Stepwise mutation of a helical minibinder against Pelosinus RecX

The target was the regulatory protein RecX from Pelosinus, with the sequence: MMSQLTSQKDVWQASLHLIARRPHSECELQQKLHYKDYSYDSIENVIQRLREYGYINDDELAKNLFNKYLQAGKYSLKQINFKMKQRGIPDAIIHNIISACDKEEWQSALKIVNIRFKIVDATTKEKIYRYLATKGFSSTSISKVIQHLYQSENNF

The starting design was a minibinder of 69 residues: MSELEKLKKEARNVLLTMKKLKKIYIRQMKQLGNSDPEKAKEIKKRYEDYMKELIQEYKSLQKQIKALQ

A model of the two together, with the target as the first chain:
């Protein structure tokens, strides 16, 4: 079985099959090819060729995934980090993208609160805080949402 | 598995590869849009060159299949 699957031609075809379904990170693709029992050397040769011709590109995939999750408008940065790690994006690339992000996550937090909580009053304040904390939003972002929702309290 | 069945399977695999390449190409061009015309030319040339190789391989396999029938 292993000798029948070790040719670089077979690894190339398996890689194209996976990539045609959706973009892959280098790590994600390596793991799937290893699971298919392709040899380490044949996988590395194919990965190098795929990278050279642009069929895999971790930086490009990371930017596209990050933008996709931001445009959904419902995820904390912690959730986005986790989702990108599950797709095999290196931690250094994720860190650089999140550090460069100028969009504040509290806007996404506000969006999901408005969907989840129909009535916002004194009885729901702690529930909102716990809800957002469970979703991985930072205390700074949660505080901004609370301040936004309850800003009229200071008029009394 | 007969030689004819092996050749027919190989020809089907070439057609599937051509379909996969077209799908990848369409996605790459859609993601790129108009942002980098030089990269678009490179992607197009690589796609066209590889597709020509696959078309030639498919034609060769069809000749071999016909010779066995």
């Amino acid at each position: 079985m292993m000798s029948q699957l070790t040719s670089q031609k077979d690894v190339w075809q398996a890689s194209l099959h996976l990539i045609a379904r959706r973009p892959h990170s280098e790590c994600e693709l390596q793991q799937k090819l290893h699971y298919k029992d392709y040899s380490y050397d044949s996988i590395e040769n194919v990965i190098q060729r795929l990278r050279e011709y642009g069929y895999i590109n971790d930086d490009e995939l990371a930017k596209n995934l990050f933008n996709k999750y931001l445009q959904a408008g419902k995820y904390s940065l912690k959730q986005i980090n986790f989702k990108m790690k599950q797709r095999g994006i290196p931690d250094a690339i994720i860190h650089n993208i999140i550090s460069a992000c100028d969009k504040e996550e509290w806007q996404s937090a506000l969006k999901i609160v408005n969907i989840r909580f129909k009535i916002v009053d004194a009885t729901t304040k702690e529930k909102i805080y716990r809800y957002l904390a469970t979703k991985g939003f930072s205390s700074t972002s949660i505080s901004k949402v609370i301040q936004h929702l309850y800003q009229s309290e200071n008029n009394f | 598995m007969s030689e004819l069945e092996k050749l027919k399977k190989e020809a089907r695999n070439v057609l599937l590869t051509m379909k996969k390449l077209k799908k990848i190409y369409i996605r790459q061009m859609k993601q790129l849009g108009n942002s980098d015309p030089e990269k678009a030319k490179e992607i197009k040339k690589r796609y066209e060159d590889y597709m020509k190789e696959l078309i030639q391989e498919y034609k060769s396999l069809q000749k071999q299949i016909k010779a066995l029938q």

All structures and effects described here were computed, and none was measured in an experiment.

The first step introduced I24V and E57D into the binder, and predicted affinity decreased. In the starting design, I24 on helix 1 lay against target I19, A20 and Y55, while E57 on helix 2 formed a salt bridge with target K9. Both mutations shortened a side chain while preserving its character, so lost reach was a possible cause, but the variant could not be placed reliably on the target. The starting design remained the current lead.

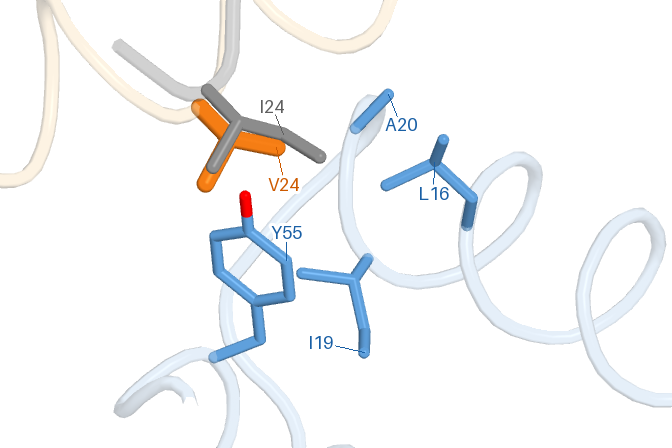
Binder mutation I24V, with the old side chain in gray, the new one in orange, and target L16, I19, A20 and Y55 in blue. In every panel, a dashed line is a polar contact in that particular model; the text follows the consensus of the predictions, so the two can differ.

T17N and R27M, both on helix 1, were predicted to destabilize the complex and were set aside. Binder T17 had formed a hydrogen bond with target Q13, and R27 had bonded to the backbone of target I19 while resting against the loop residues R22 and P23. A methionine side chain cannot donate such a bond, but with no dependable model of the bound variant, the cause stayed unresolved.

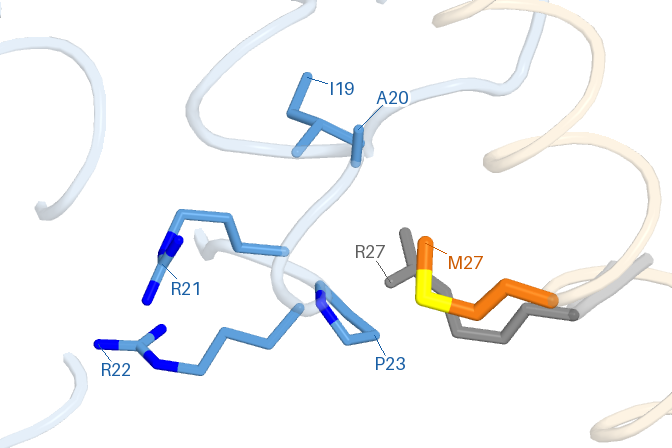
Binder mutation R27M beside target I19, A20, R21, R22 and P23.

The next step, K20I with R27Y, gave what was expected to be a weaker binder. Binder K20, on helix 1, had stretched across target L16, H17 and A20. A branched isoleucine here, or a rigid tyrosine ring at position 27, may have fitted less readily than the flexible originals, although the binding geometry was too uncertain to tell. Neither mutation was kept.

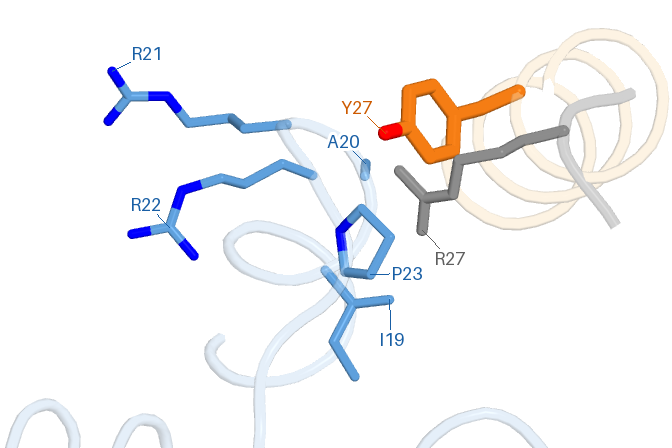
Binder mutation R27Y near target residues I19 to P23.

When K20N was combined with R27M, predicted affinity increased, and this variant became the current lead. Binder N20 still touched target L16 and A20, though no longer H17. M27 gave up the backbone hydrogen bond but lay against target I19, R22 and P23. Elsewhere, binder I24 gained contact with target L16, and T17 lost its bond to target Q13. Removing positive charge near target H17 and R22 may have helped, although neither mutation was tested alone.

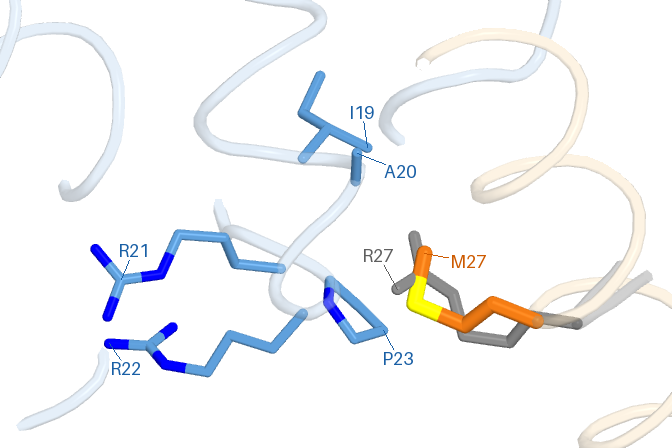
Binder mutation R27M and the target segment from I19 to P23.

T17H and Q31T, on helix 1, were predicted to destabilize the complex and were not retained. Both positions had only grazed the target; now the histidine met target L16 and the threonine met target E60. Binder R46 gained a bond to the backbone of target Y53, but N20 lost target L16, and M27 exchanged target I19 and R22 for A20. The new contacts apparently did not make up for the disturbed packing.

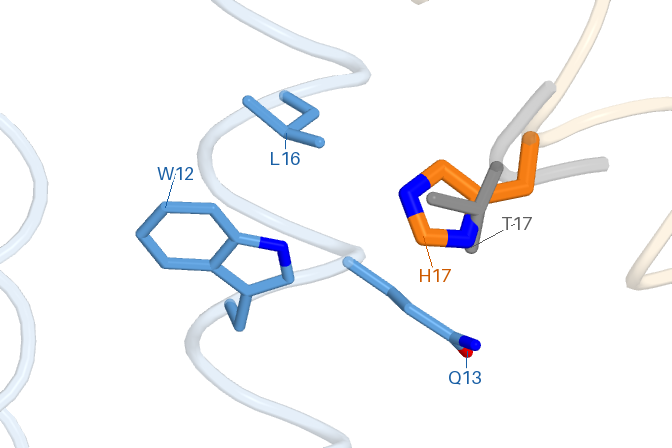
Binder mutation T17H with target W12, Q13 and L16.

A variant carrying E10F and Q31R was expected to be a weaker binder than the current lead, which therefore stood. Binder E10, early in helix 1, had formed a salt bridge with target K9, whereas phenylalanine found no lasting partner. R31 settled against target P23, which the glutamine had only brushed. Loss of the charge pair was the simplest explanation, though a cost from the arginine could not be excluded.

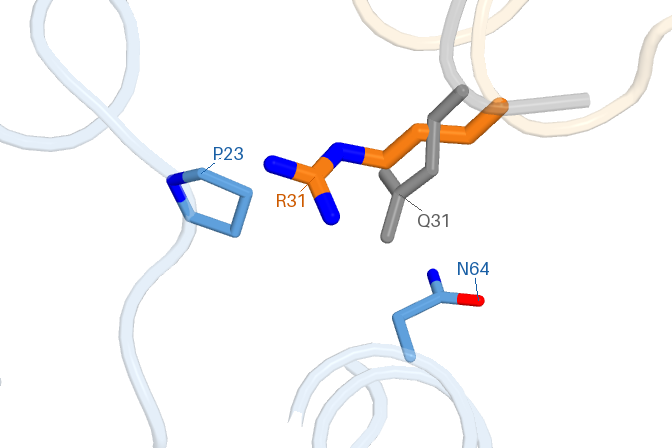
Binder mutation Q31R with target P23 and N64.

N13Q together with the reversion M27R left predicted affinity about the same, and the current lead was unchanged. On helix 1, the new glutamine touched target Q13 as the asparagine had. Binder R27 recovered its bond to the backbone of target I19 and stayed against R22 and P23. That bond thus seemed to offer little net advantage, which indirectly suggested that the earlier gain owed more to K20N than to R27M.

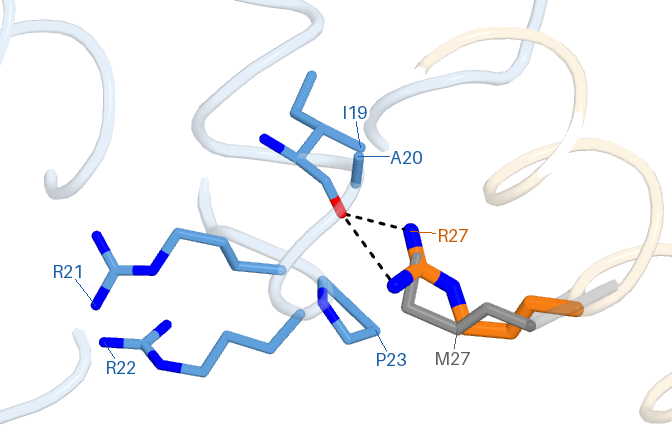
Binder mutation M27R alongside target I19, A20, R21, R22 and P23.

Pairing N13Q with Q69E made no appreciable difference to the predicted stability of the complex, and neither was adopted. This time the glutamine at binder position 13 only skimmed target D10 and Q13. Position 69, at the binder's C terminus, made no persistent contact as either residue, so its new charge presumably had little to act on.

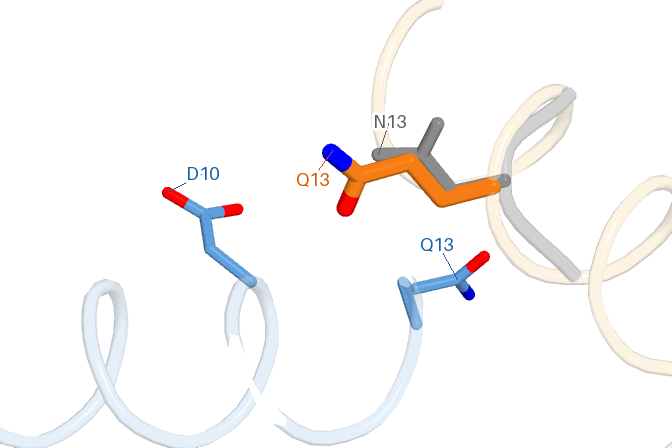
Binder mutation N13Q near target D10 and Q13.

With T17A and Q28N, predicted affinity decreased sharply, and both were discarded. Binder Q28, on helix 1, had bonded to the backbone of target G54 and leaned on Y55, whereas T17 made only glancing contact with target Q13 and L16. Asparagine carries the same amide as glutamine on a shorter arm and may have fallen short of the loop. No reliable bound structure emerged to confirm this, and T17A may also have contributed.

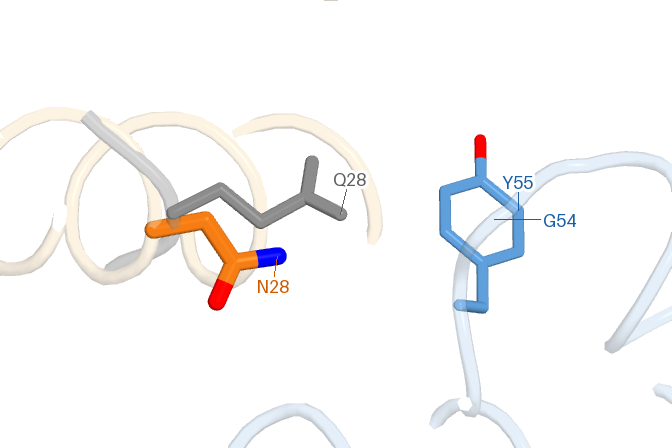
Binder mutation Q28N near target G54 and Y55, with the variant superposed on the earlier design's pose.

The step introducing N13E and L16K was predicted neither to stabilize nor to destabilize the complex, so the current lead stayed. Binder E13 added hydrogen bonds to target Q13, including through the backbone, and R46 bonded to the backbone of target Y53. Binder position 16, also on helix 1, had no steady contact before or after. Exposed polar groups must give up water to pair with each other, which may explain why the extra bonds brought no benefit.

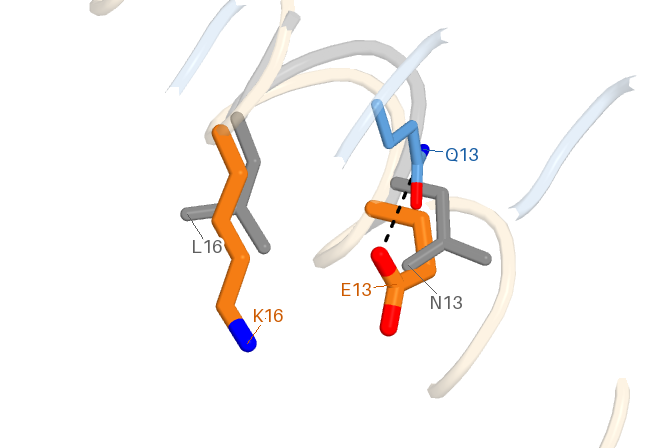
Binder mutations N13E and L16K with target Q13.

R46W and Y50M, on helix 2, produced what was expected to be a much weaker binder and were rejected. Binder Y50 had formed a hydrogen bond with target W12 and nestled against W12 and Y53, while R46 lightly touched target E52, Y53 and G54. The variant sat differently on the target, with W46 against target Q13 and L16 and M50 against target H17. Losing the tyrosine's ring and hydroxyl may have removed an anchor, or the bulky tryptophan may have forced the shift.

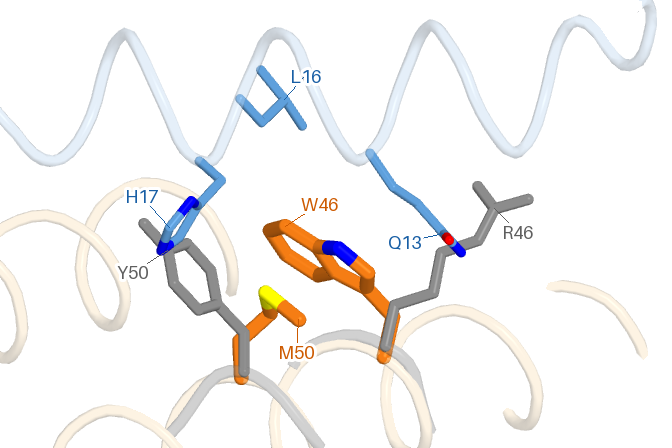
Binder mutations R46W and Y50M with target Q13, L16 and H17, the old binder being superposed on the new pose.

N13G and L16E were predicted to stabilize the complex, and both entered the current lead. Glycine reduced the contact of binder position 13 with target Q13 to a light touch, and E16 just reached target H17, where the leucine had made no steady contact. These contacts did not explain the gain, especially as glycine usually costs helix stability. Negative charge near the target histidine was one possible contribution.

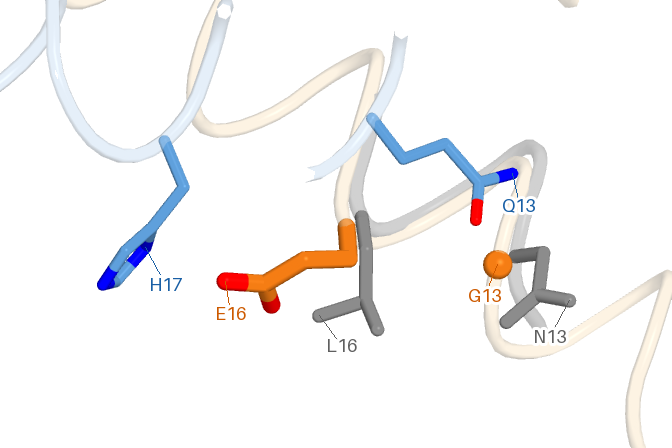
Binder mutations N13G and L16E with target Q13 and H17.

Predicted affinity decreased with E10Q and K23N, which were not carried forward. The neutral glutamine lost the salt bridge to target K9. Further along helix 1, binder K23 had rested on target A20, probably through its long aliphatic stem, and the shorter asparagine scarcely reached it. Either loss could have mattered, but the result agreed with the E10F step in suggesting a role for the acid at position 10.

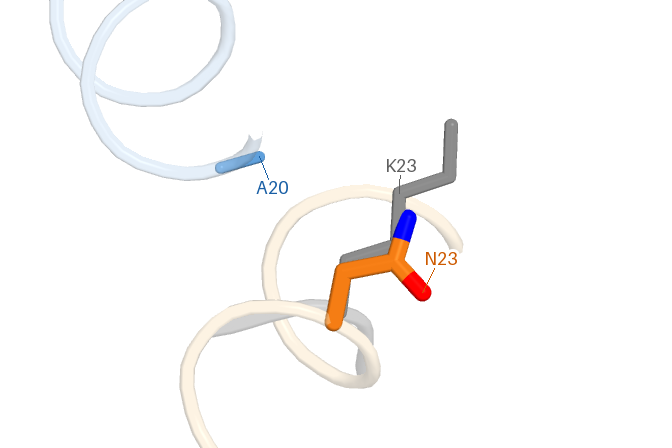
Binder mutation K23N beside target A20.

The variant with N20D and R46K was expected to be a stronger binder and became the current lead. Binder D20 kept the contacts that N20 by then made with target L16, H17 and A20, and added a hydrogen bond to H17. K46 only brushed target E52 and Y53, losing the packing and backbone bond that R46 had made with Y53 in the preceding lead. A carboxylate is a good acceptor for a histidine NH, so N20D was the likelier source of the gain, although it was not isolated.

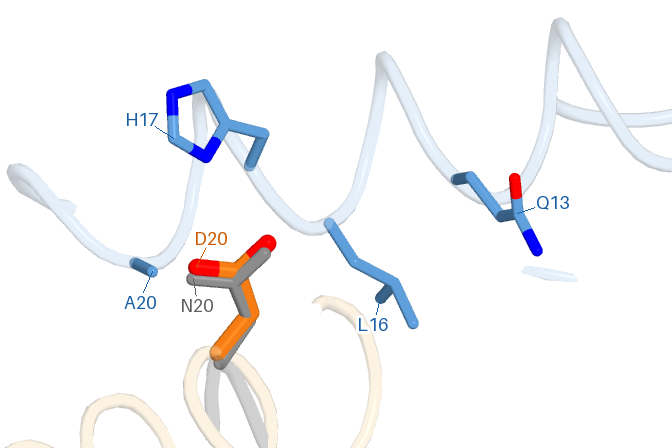
Binder mutation N20D among target Q13, L16, H17 and A20.

L21S and E57Q left predicted affinity essentially unchanged and were not taken up. On helix 1, serine retained little of the leucine's contact with target Y55, and on helix 2, glutamine lost the salt bridge to target K9. Both interactions therefore appeared dispensable in this background, perhaps because binder Y50 and I24 still held the site and E10 could still pair with target K9.

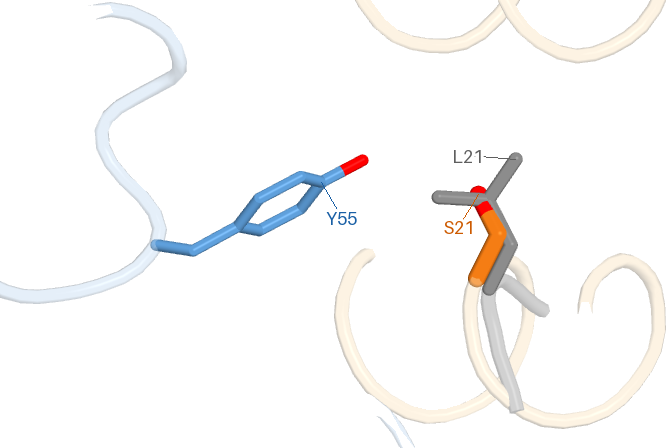
Binder mutation L21S beside target Y55.

T17V and I24F were predicted to destabilize the complex greatly, and the current lead was kept. Binder V17 made fuller contact with target Q13, while F24 retained target I19, A20 and Y55 but lost L16. Nearby, binder L21 parted from target Y55, K23 from target A20, and Q28 from the backbone of target G54. This pattern suggested that the ring was too large for the hydrophobic patch and pried the helix away, although the valine's share was unknown.

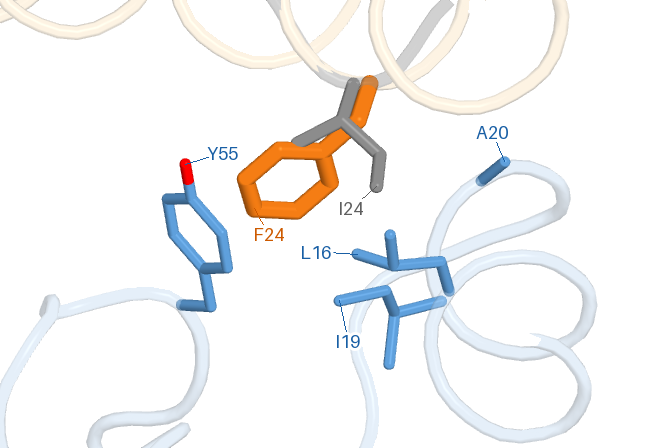
Binder mutation I24F among target L16, I19, A20 and Y55.

With L21W and K39A, predicted affinity decreased, and the pair was dropped. Binder W21 reached target L16 as well as Y55, but alanine on helix 2 abolished the salt bridge between K39 and target E60. Binder Q28 again lost its bond to the backbone of target G54. The broader hydrophobic contact seemingly failed to repay these polar losses.

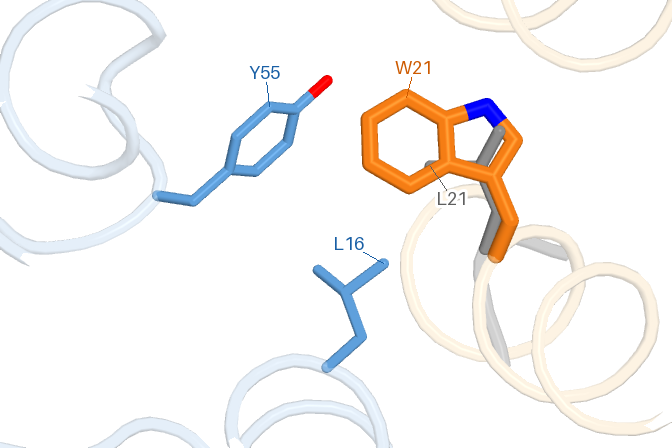
Binder mutation L21W with target L16 and Y55.

The best design overall carried N13G, L16E, K20D, R27M and R46K, and was expected to be a much stronger binder than the starting design. Its sequence was: MSELEKLKKEARGVLETMKDLKKIYIMQMKQLGNSDPEKAKEIKKKYEDYMKELIQEYKSLQKQIKALQ

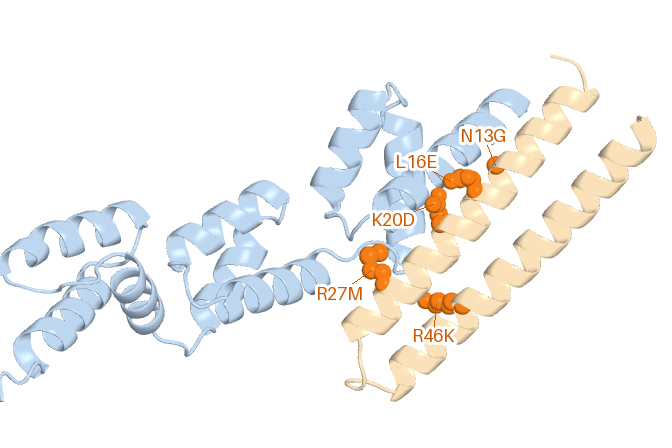
The whole final complex, with the target in pale blue, the binder in pale orange, and side chains that differ from the start as orange spheres.

Taken together, the predictions favored a binder that presented a medium-sized aliphatic side chain, I24, to the patch formed by target L16, I19, A20 and Y55, flanked by binder L21 and K23. Around this core they favored a small hydrogen bond acceptor at position 20, preferably aspartate, for target H17; a glutamine at 28 long enough to reach the backbone of target G54; and a tyrosine at 50 for target W12. Complementary charges completed the interface, with binder E10 facing target K9 and K39 facing target E60, while the bridge from E57 appeared less important. Position 27 accepted methionine or arginine, and positions 13 and 16 tolerated varied side chains.

Since mutations came in pairs, these assignments remained inferences. With that caution, the predictions argued against shrinking or enlarging binder I24, shortening Q28, removing the charge of E10 or K39, and replacing Y50 while adding bulk at position 46. They also favored keeping T17, as every variant altered there fared worse. Added contacts were no guarantee of higher predicted affinity, particularly when they came at the expense of the packing around I24 or the hydrogen bond from Q28.